# Fitting a nanobody to a BON domain-containing protein

A surface that mixes greasy and charged side chains poses a double problem: a binder has to cover the nonpolar parts without stranding the charges beside them. The site studied here, on a BON domain-containing protein from an unclassified Bosea, was such a surface. It was mostly helical, with aromatic and aliphatic residues lying among acids and bases.

Target sequence: MLTDSEIRKNVTDELAWAPEVAAAEIGVIVHNGVVTLLGHVRSFWEKDAATRATRGVRGVRGVAEELEVALSNDAQLSDETIAARAMFCLASDVSIPNDLVKVTVEKGVVTLTGVLCWHYQREEAEFAVSKIAGLTGLVNQITLKPRKLPYDVAASVTQAFTRGGLNQLDRITIKVHASEIRLGGYVHTPHEREIAEMATWSVPGVTKVENAIGVY

Starting nanobody: QVQLQESGGGLVQTGGSLRLSCKASGRSIGGYTVAWSRQAPGKQREFVASILAFGVAPYYSGSVKGRFTVSRDNAKETVYLQMNDLKPEDSAVYYCAAKGGYYGARYLEAFRYWGRGTQVTVSS

A model of the two together, with the target as the first chain:
Amino acid sequence: MLTDSEIRKNVTDELAWAPEVAAAEIGVIVHNGVVTLLGHVRSFWEKDAATRATRGVRGVRGVAEELEVALSNDAQLSDETIAARAMFCLASDVSIPNDLVKVTVEKGVVTLTGVLCWHYQREEAEFAVSKIAGLTGLVNQITLKPRKLPYDVAASVTQAFTRGGLNQLDRITIKVHASEIRLGGYVHTPHEREIAEMATWSVPGVTKVENAIGVY
Amino acid sequence: QVQLQESGGGLVQTGGSLRLSCKASGRSIGGYTVAWSRQAPGKQREFVASILAFGVAPYYSGSVKGRFTVSRDNAKETVYLQMNDLKPEDSAVYYCAAKGGYYGARYLEAFRYWGRGTQVTVSS
């Protein structure tokens, strides 16, 4: 088990490697495996990149993101302009029926609402909007439409793991509660943890995935 | 780590067809989002097409939509780009690339693993 000091060093190193992130401007605090990121970033995109990089570091149990987006004057956009750009970005994505996602903007914070069929559509909607330069925040409240589940959900998830190339199926636990799946156990890499989650989301009818897989 | 190798390029006449292959080794391609890009001399690399992890939803650039089709065959660890009705402006080195997750499937800067490329030349 890694110490908090070891985790902090690994997170600092990972942030320094990320080209989108001005790592010297970001403070890193670790307590019981929970990493807190502090400071200012120049865009929402940089904030999002730092958080994702930190979540992927070995030993990190959670991330408390306390970064503030400090836009330059020429990067500031009106809420109306942000909304128009968000609607354009969403309309350009062929996988997202644009009449199913609604955009609300207040003080540079975009909120997405609606009901979509698949988690990947929800993720693509978030990504399409996340690159808008004037964003100060992004809240994704899109929900997934209830659909018929496979007869044996756990078996369907296991088969999806195999298609994703996971070879340590006996080390991963799957708990099924209606349409919600809780993953536990251990994998060797953060990539394998992400594959397990994506494979689970690929099963029709799944509406929530809690990924508690450890990386050791 | 996944290693990618493109093949299937060559010389073809305007209106012709080619099928490019992106063969993966090292890890199973089924869990990766795979994109095709191209770069013509003196131009920036541009997104052509992609297919999400687990076989869901393809994406296409406007310049190739309707003419190109991306598909995958996980048993062969291969992603294909079928190119029909080829035009001289399609001439380029074509690269395949892979990333984990669905996030940013149309944005080449999100892709970590890259092949060496295969030349496609479309003559008048």

Numbering runs sequentially along each chain and follows no antibody scheme. Every change was made in the binder, on the best design so far, and CDR1, CDR2 and CDR3 are its binding loops. Nothing was measured in a lab: the structures and the effect of each change were all computed predictions.

## 1. Y32A

Basically, Y32A pushed predicted binding downward. In the starting design, this CDR1 tyrosine lay against the target's H191 and made a hydrogen bond to it. Alanine has neither the ring nor the hydroxyl, and the variant could not be placed reliably on the target. Losing that hold on the histidine was the likely cost, and Y32 stayed.

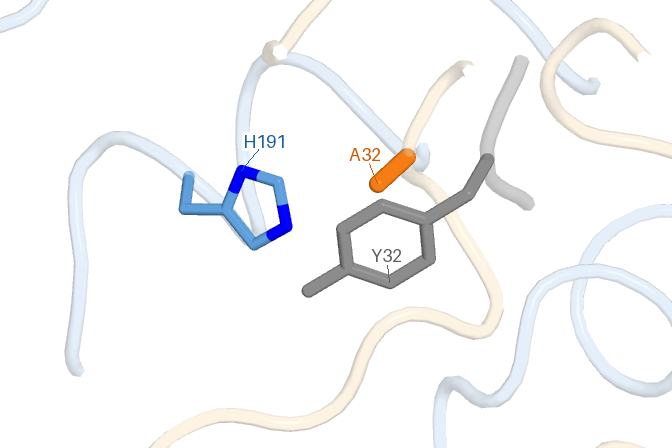
Y32A beside target H191, with the old side chain in gray, the new one in orange and the target in blue. Only one of the repeated predictions is pictured each time, with dashes for its possible hydrogen bonds; the text follows the consensus of the predictions, so the two can differ.

## 2. G31A

For this binder, G31A helped predicted binding. The CDR1 glycine had only grazed the target's R163, G164, I195 and M198, whereas alanine settled against G164 and I195. Over in CDR3, the backbone of binder A105 also gained a hydrogen bond to target E124.

The added methyl group probably filled a small nonpolar gap. It may also have steadied the loop, since alanine allows fewer backbone shapes than glycine. G31A was carried forward.

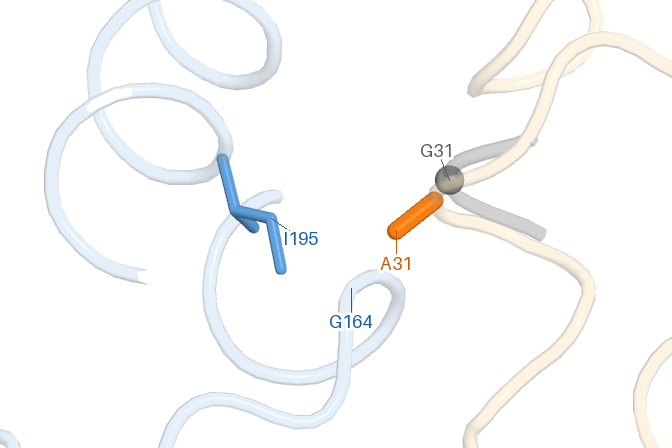
G31A with target residues G164 and I195.

## 3. L52Y and A57L

With L52Y and A57L in place, modelled binding was far weaker than for the best design so far. Both original CDR2 residues had rested on the target's Y120, and once both were enlarged, no dependable arrangement of the complex emerged. Crowding around that ring was a plausible cause, though this design alone could not divide the blame. Neither change was kept.

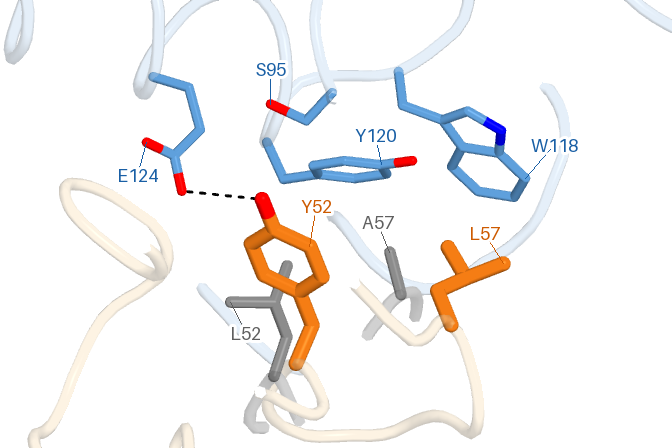
L52Y and A57L with target residues S95, W118, Y120 and E124.

## 4. L52Q

L52Q moved computed binding downward. Leucine had offered a branched hydrocarbon surface to target Y120, while the glutamine variant had no clear position on the target. Glutamine is of broadly similar size, but its amide needs hydrogen-bond partners when taken out of water, so it probably suited this packing role less well. Leucine remained.

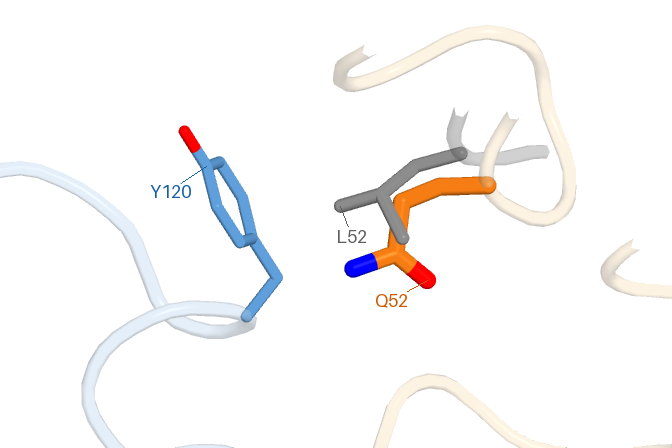
L52Q next to target Y120.

## 5. S28G

For this nanobody, S28G was predicted to be about neutral. Serine and glycine alike only brushed the target's R163, G164 and G165 from CDR1, so the hydroxyl seemed to contribute little at this stage. The backbone hydrogen bond from binder A105 to target E124 disappeared without evident cost, which suggested that it had not been the main benefit of G31A. The change was not adopted.

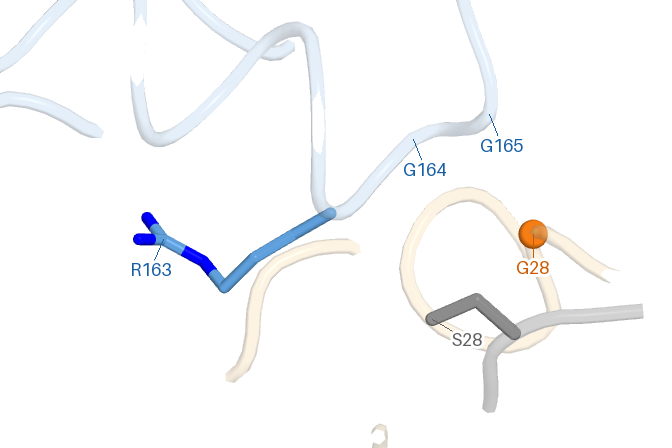
S28G alongside target residues R163, G164 and G165.

## 6. Y102F and A110Q

With Y102F and A110Q in CDR3, predicted binding was stronger than for the best design so far. Binder Y102 had touched the target's Y120 and M198 and made a hydrogen bond to the M198 backbone. Phenylalanine gave up that bond, kept the packing and added target H119. Binder A110 had made no lasting contact, but glutamine reached target F127 and formed a hydrogen bond with target E20. Elsewhere, the bond from the binder's A105 backbone to target E124 was lost.

A better-seated ring, the longer reach of glutamine, or both could have explained the gain. Neither change was tried alone, and they went forward together.

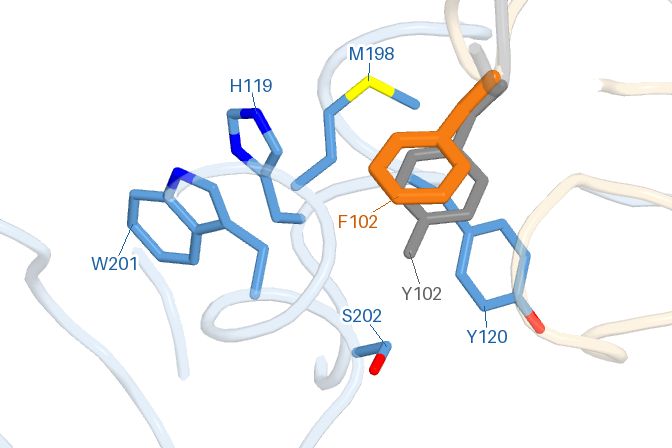
Y102F among target residues H119, Y120, M198, W201 and S202.

## 7. Y107H

Basically, Y107H pushed modelled binding upward. The CDR3 tyrosine had leaned on the target's F127 and K131, with a hydrogen bond to the lysine. Histidine retained only the F127 contact, while binder V56 in CDR2 picked up target S202.

The local contacts did not explain the improvement, although a smaller ring may have let the binder seat itself a little differently. Y107H was kept.

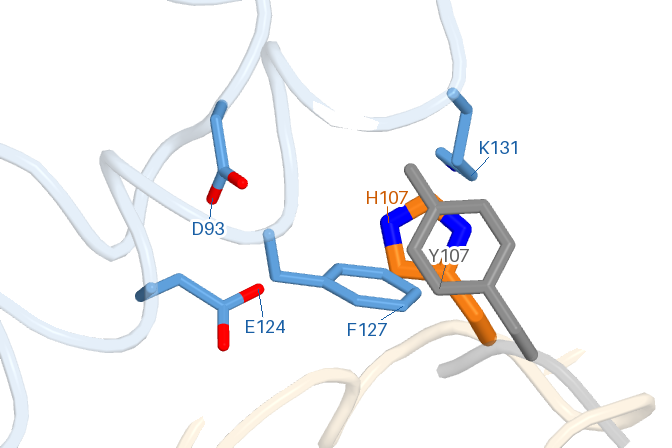
Y107H with target residues D93, E124, F127 and K131.

## 8. Q110H

For this binder, Q110H hindered predicted binding. In the best design so far, Q110 still lay against target F127, though its bond to target E20 was no longer seen. Histidine touched both F127 and W45 of the target, and binder Y103 gained contact with target E123.

Extra contact was therefore no guide to the result. Perhaps the rigid ring fitted this spot less comfortably than a flexible amide. Glutamine stayed.

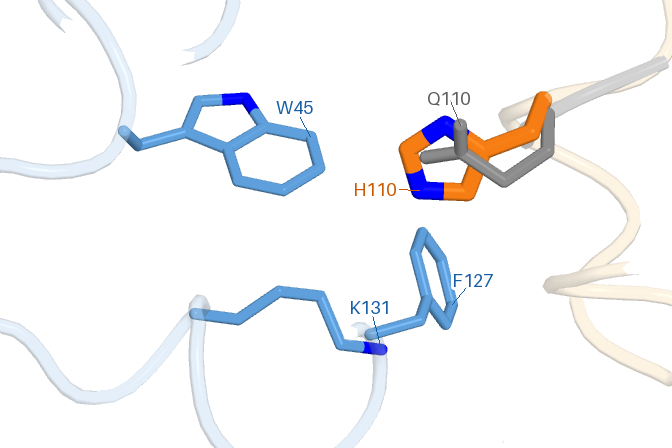
Q110H near target residues W45, F127 and K131.

## 9. S28T and Q110R

With S28T and Q110R in place, binding was expected to be far weaker than for the best design so far. Binder S28 had skimmed the target's R163, G164 and G165, and Q110 had met target F127. The variant gave no trustworthy complex in which to inspect new contacts.

Arginine might have brought an unwelcome positive charge near target R52, or threonine's branch might have disturbed CDR1. The two effects could not be separated, and both changes were dropped.

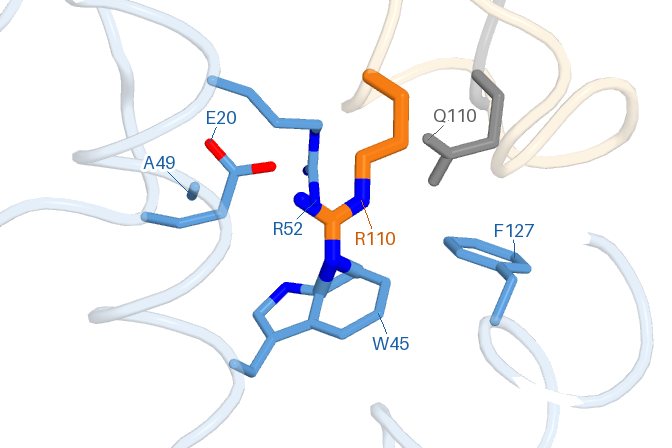
Q110R with target residues E20, W45, A49, R52 and F127.

## 10. R106D

R106D drove predicted binding sharply downward. This CDR3 arginine had formed a salt bridge with the target's D93 and lain along D93 and V94. Aspartate kept the V94 contact but put a negative charge close to the target's acidic D93 and E124.

Other contacts shifted too. Binder F54 gained target R163, and binder Y59 gained target V94 and a hydrogen bond to target Y120. Meanwhile the binder's A57 and F102 lost the target's Y120 and H119, respectively. Turning an attraction into a repulsion was the most likely reason for the large loss, and R106 was retained.

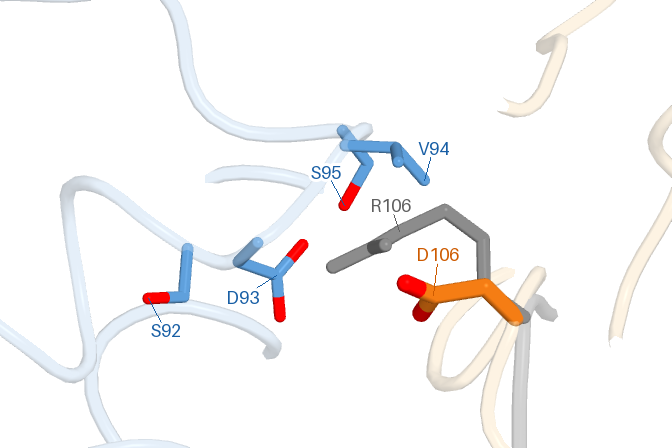
R106D beside target residues S92, D93, V94 and S95.

## 11. L52Y

On its own, L52Y hindered computed binding. Like leucine, tyrosine sat against target Y120, and it added packing and a hydrogen bond with target E124. The binder's Y59 and Y103 also gained the target's V94 and E123, respectively.

These additions did not account for the decline. Since glutamine had also fared worse, position 52 seemed to prefer a compact, wholly nonpolar side chain. The loss was milder than in design 3, hinting that A57L had added harm there, though the rest of the binder had changed in between. L52 stayed.

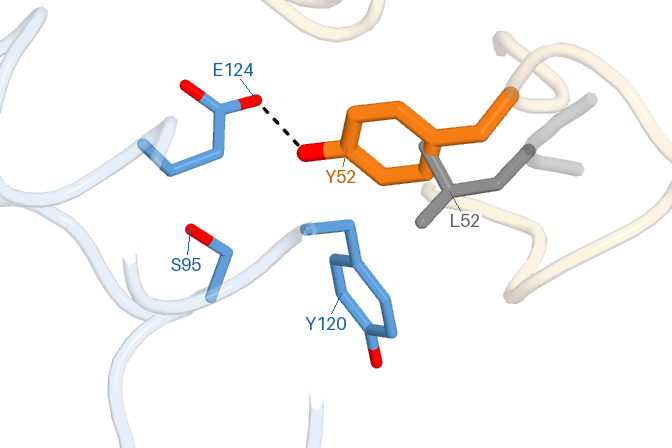
L52Y with target residues S95, Y120 and E124.

## 12. G104V and E109D

With G104V and E109D in CDR3, modelled binding fell far below that of the best design so far. The backbone of binder G104 had made a hydrogen bond to target E124. Binder E109, which began with a salt bridge to target K131, by now made only glancing contact with it. How the variant would sit on the target was left uncertain.

Valine could have blocked the close backbone approach that glycine allows, but the shorter acid at 109 could also have contributed. Both changes were discarded.

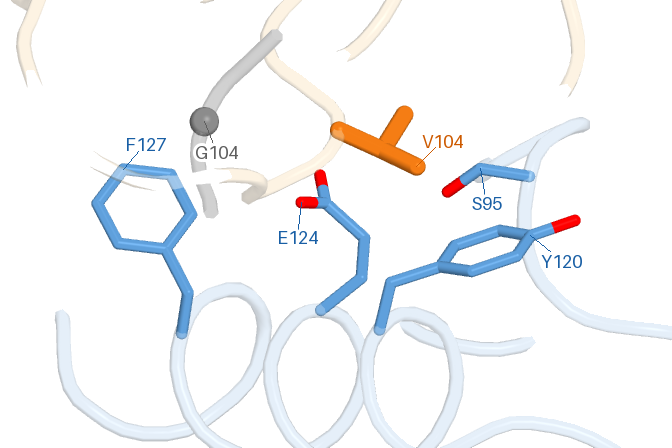
G104V, laid onto the earlier design's pose, with target residues S95, Y120, E124 and F127.

## 13. V56W

Basically, V56W sent predicted binding steeply downward. The CDR2 valine had nestled against the target's Y120 and S202, and no convincing complex was found with tryptophan. Both residues are hydrophobic, so size and shape were the probable trouble: a broad indole needs much more room than valine. V56 was left in place.

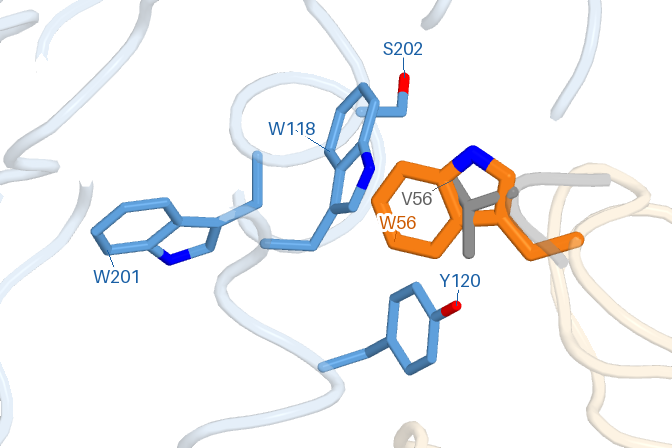
V56W among target residues W118, Y120, W201 and S202.

## 14. F54N

For this binder, F54N greatly hindered predicted binding. From CDR2, phenylalanine had covered the target's G164, M198, A199 and S202. Small residues beside a methionine make a shallow, largely nonpolar bed that suits a flat ring. Asparagine, being shorter and polar, probably could not cover it, and the variant lacked a reliable placement. The phenylalanine stayed.

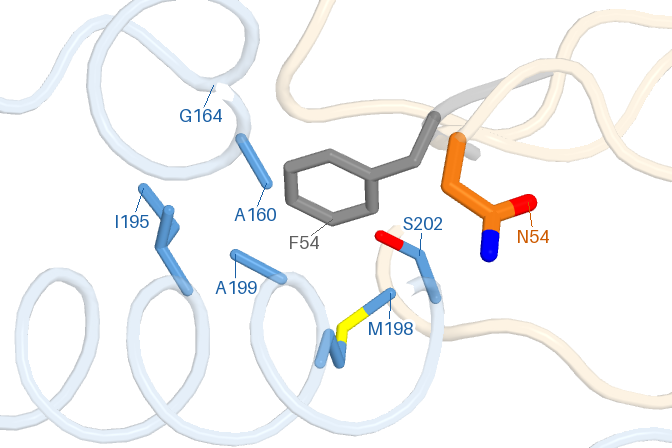
F54N, laid onto the earlier design's pose, with target residues A160, G164, I195, M198, A199 and S202.

## 15. Y59M

With Y59M in place, computed binding was weaker than for the best design so far. The CDR2 tyrosine had pressed against target S95, which methionine scarcely reached. The salt bridge between binder R106 and target D93 vanished as well. The stiff ring may thus have helped align the binder with this whole target loop, a job less suited to a flexible chain. Y59 was retained.

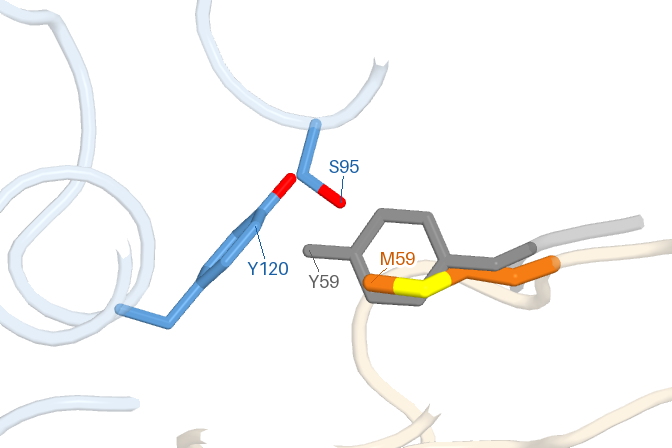
Y59M near target residues S95 and Y120.

## 16. P58T

P58T pushed predicted binding upward. Neither proline nor threonine at this CDR2 position made persistent contact with the target, though binder Y103 gained packing against target E123. Any benefit was presumably indirect. Proline restricts the backbone, and replacing it may have let the neighbouring residues settle more favorably. The change was kept.

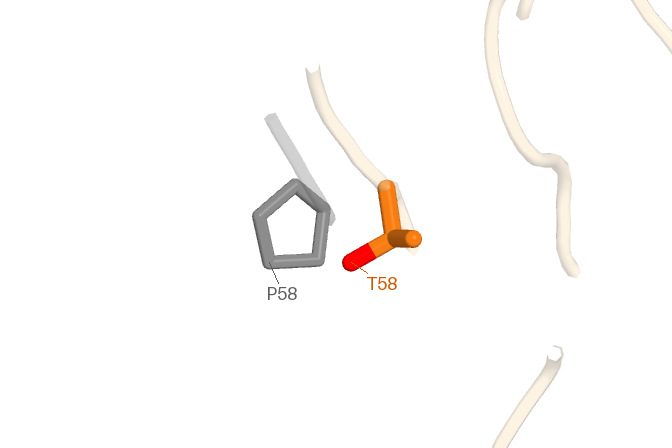
P58T, with no target residue close enough to be drawn.

## The resulting nanobody

The best design overall carried G31A, P58T, Y102F, Y107H and A110Q. It was predicted to bind far better than the starting nanobody, and its interface was modelled with confidence.

Final sequence: QVQLQESGGGLVQTGGSLRLSCKASGRSIGAYTVAWSRQAPGKQREFVASILAFGVATYYSGSVKGRFTVSRDNAKETVYLQMNDLKPEDSAVYYCAAKGGFYGARHLEQFRYWGRGTQVTVSS

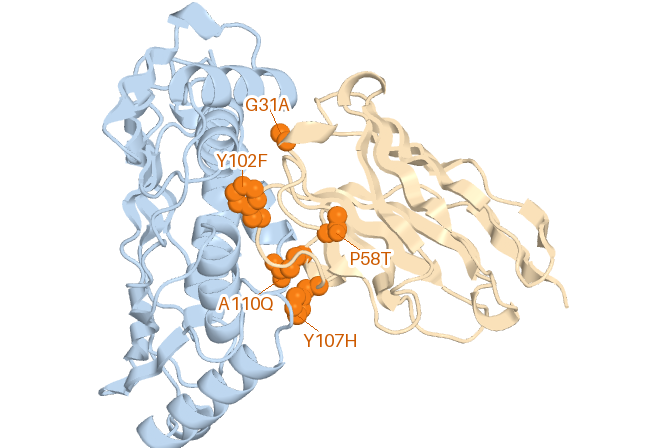
The whole final complex, with the target in pale blue, the binder in pale orange and the side chains that differ from the start as orange spheres.

## What this target wanted from a binder

The predictions favored nonpolar side chains of well-matched size around the target's Y120 and M198. The binder's L52, V56 and A57 gathered at Y120, its F54 ring covered the patch around M198, and its F102 ring spanned both. In CDR1, they favored alanine over glycine at 31, against target G164 and I195, and tyrosine at 32, against target H191.

On the more polar side, they favored a positive residue at binder position 106 facing target D93, a tyrosine at 59 against target S95, and threonine over proline at 58. Target F127 was met by the binder's Y103, H107 and Q110, and in the final model Y103 and H107 also made hydrogen bonds to the target's R52 and K131, respectively. The backbone of binder G104 bonded to target E124. The binder's R27 and R112 engaged the target's H191 and E14, although, like Y103, they were never varied.

The predictions argued against an acid near target D93 and E124, extra bulk around target Y120, polar replacements at binder positions 52 and 54, histidine at 110, and removal of the rings at 32, 54 or 59. Added contacts alone were no assurance of better predicted binding: size, polarity and charge all appeared to need matching to the surface opposite.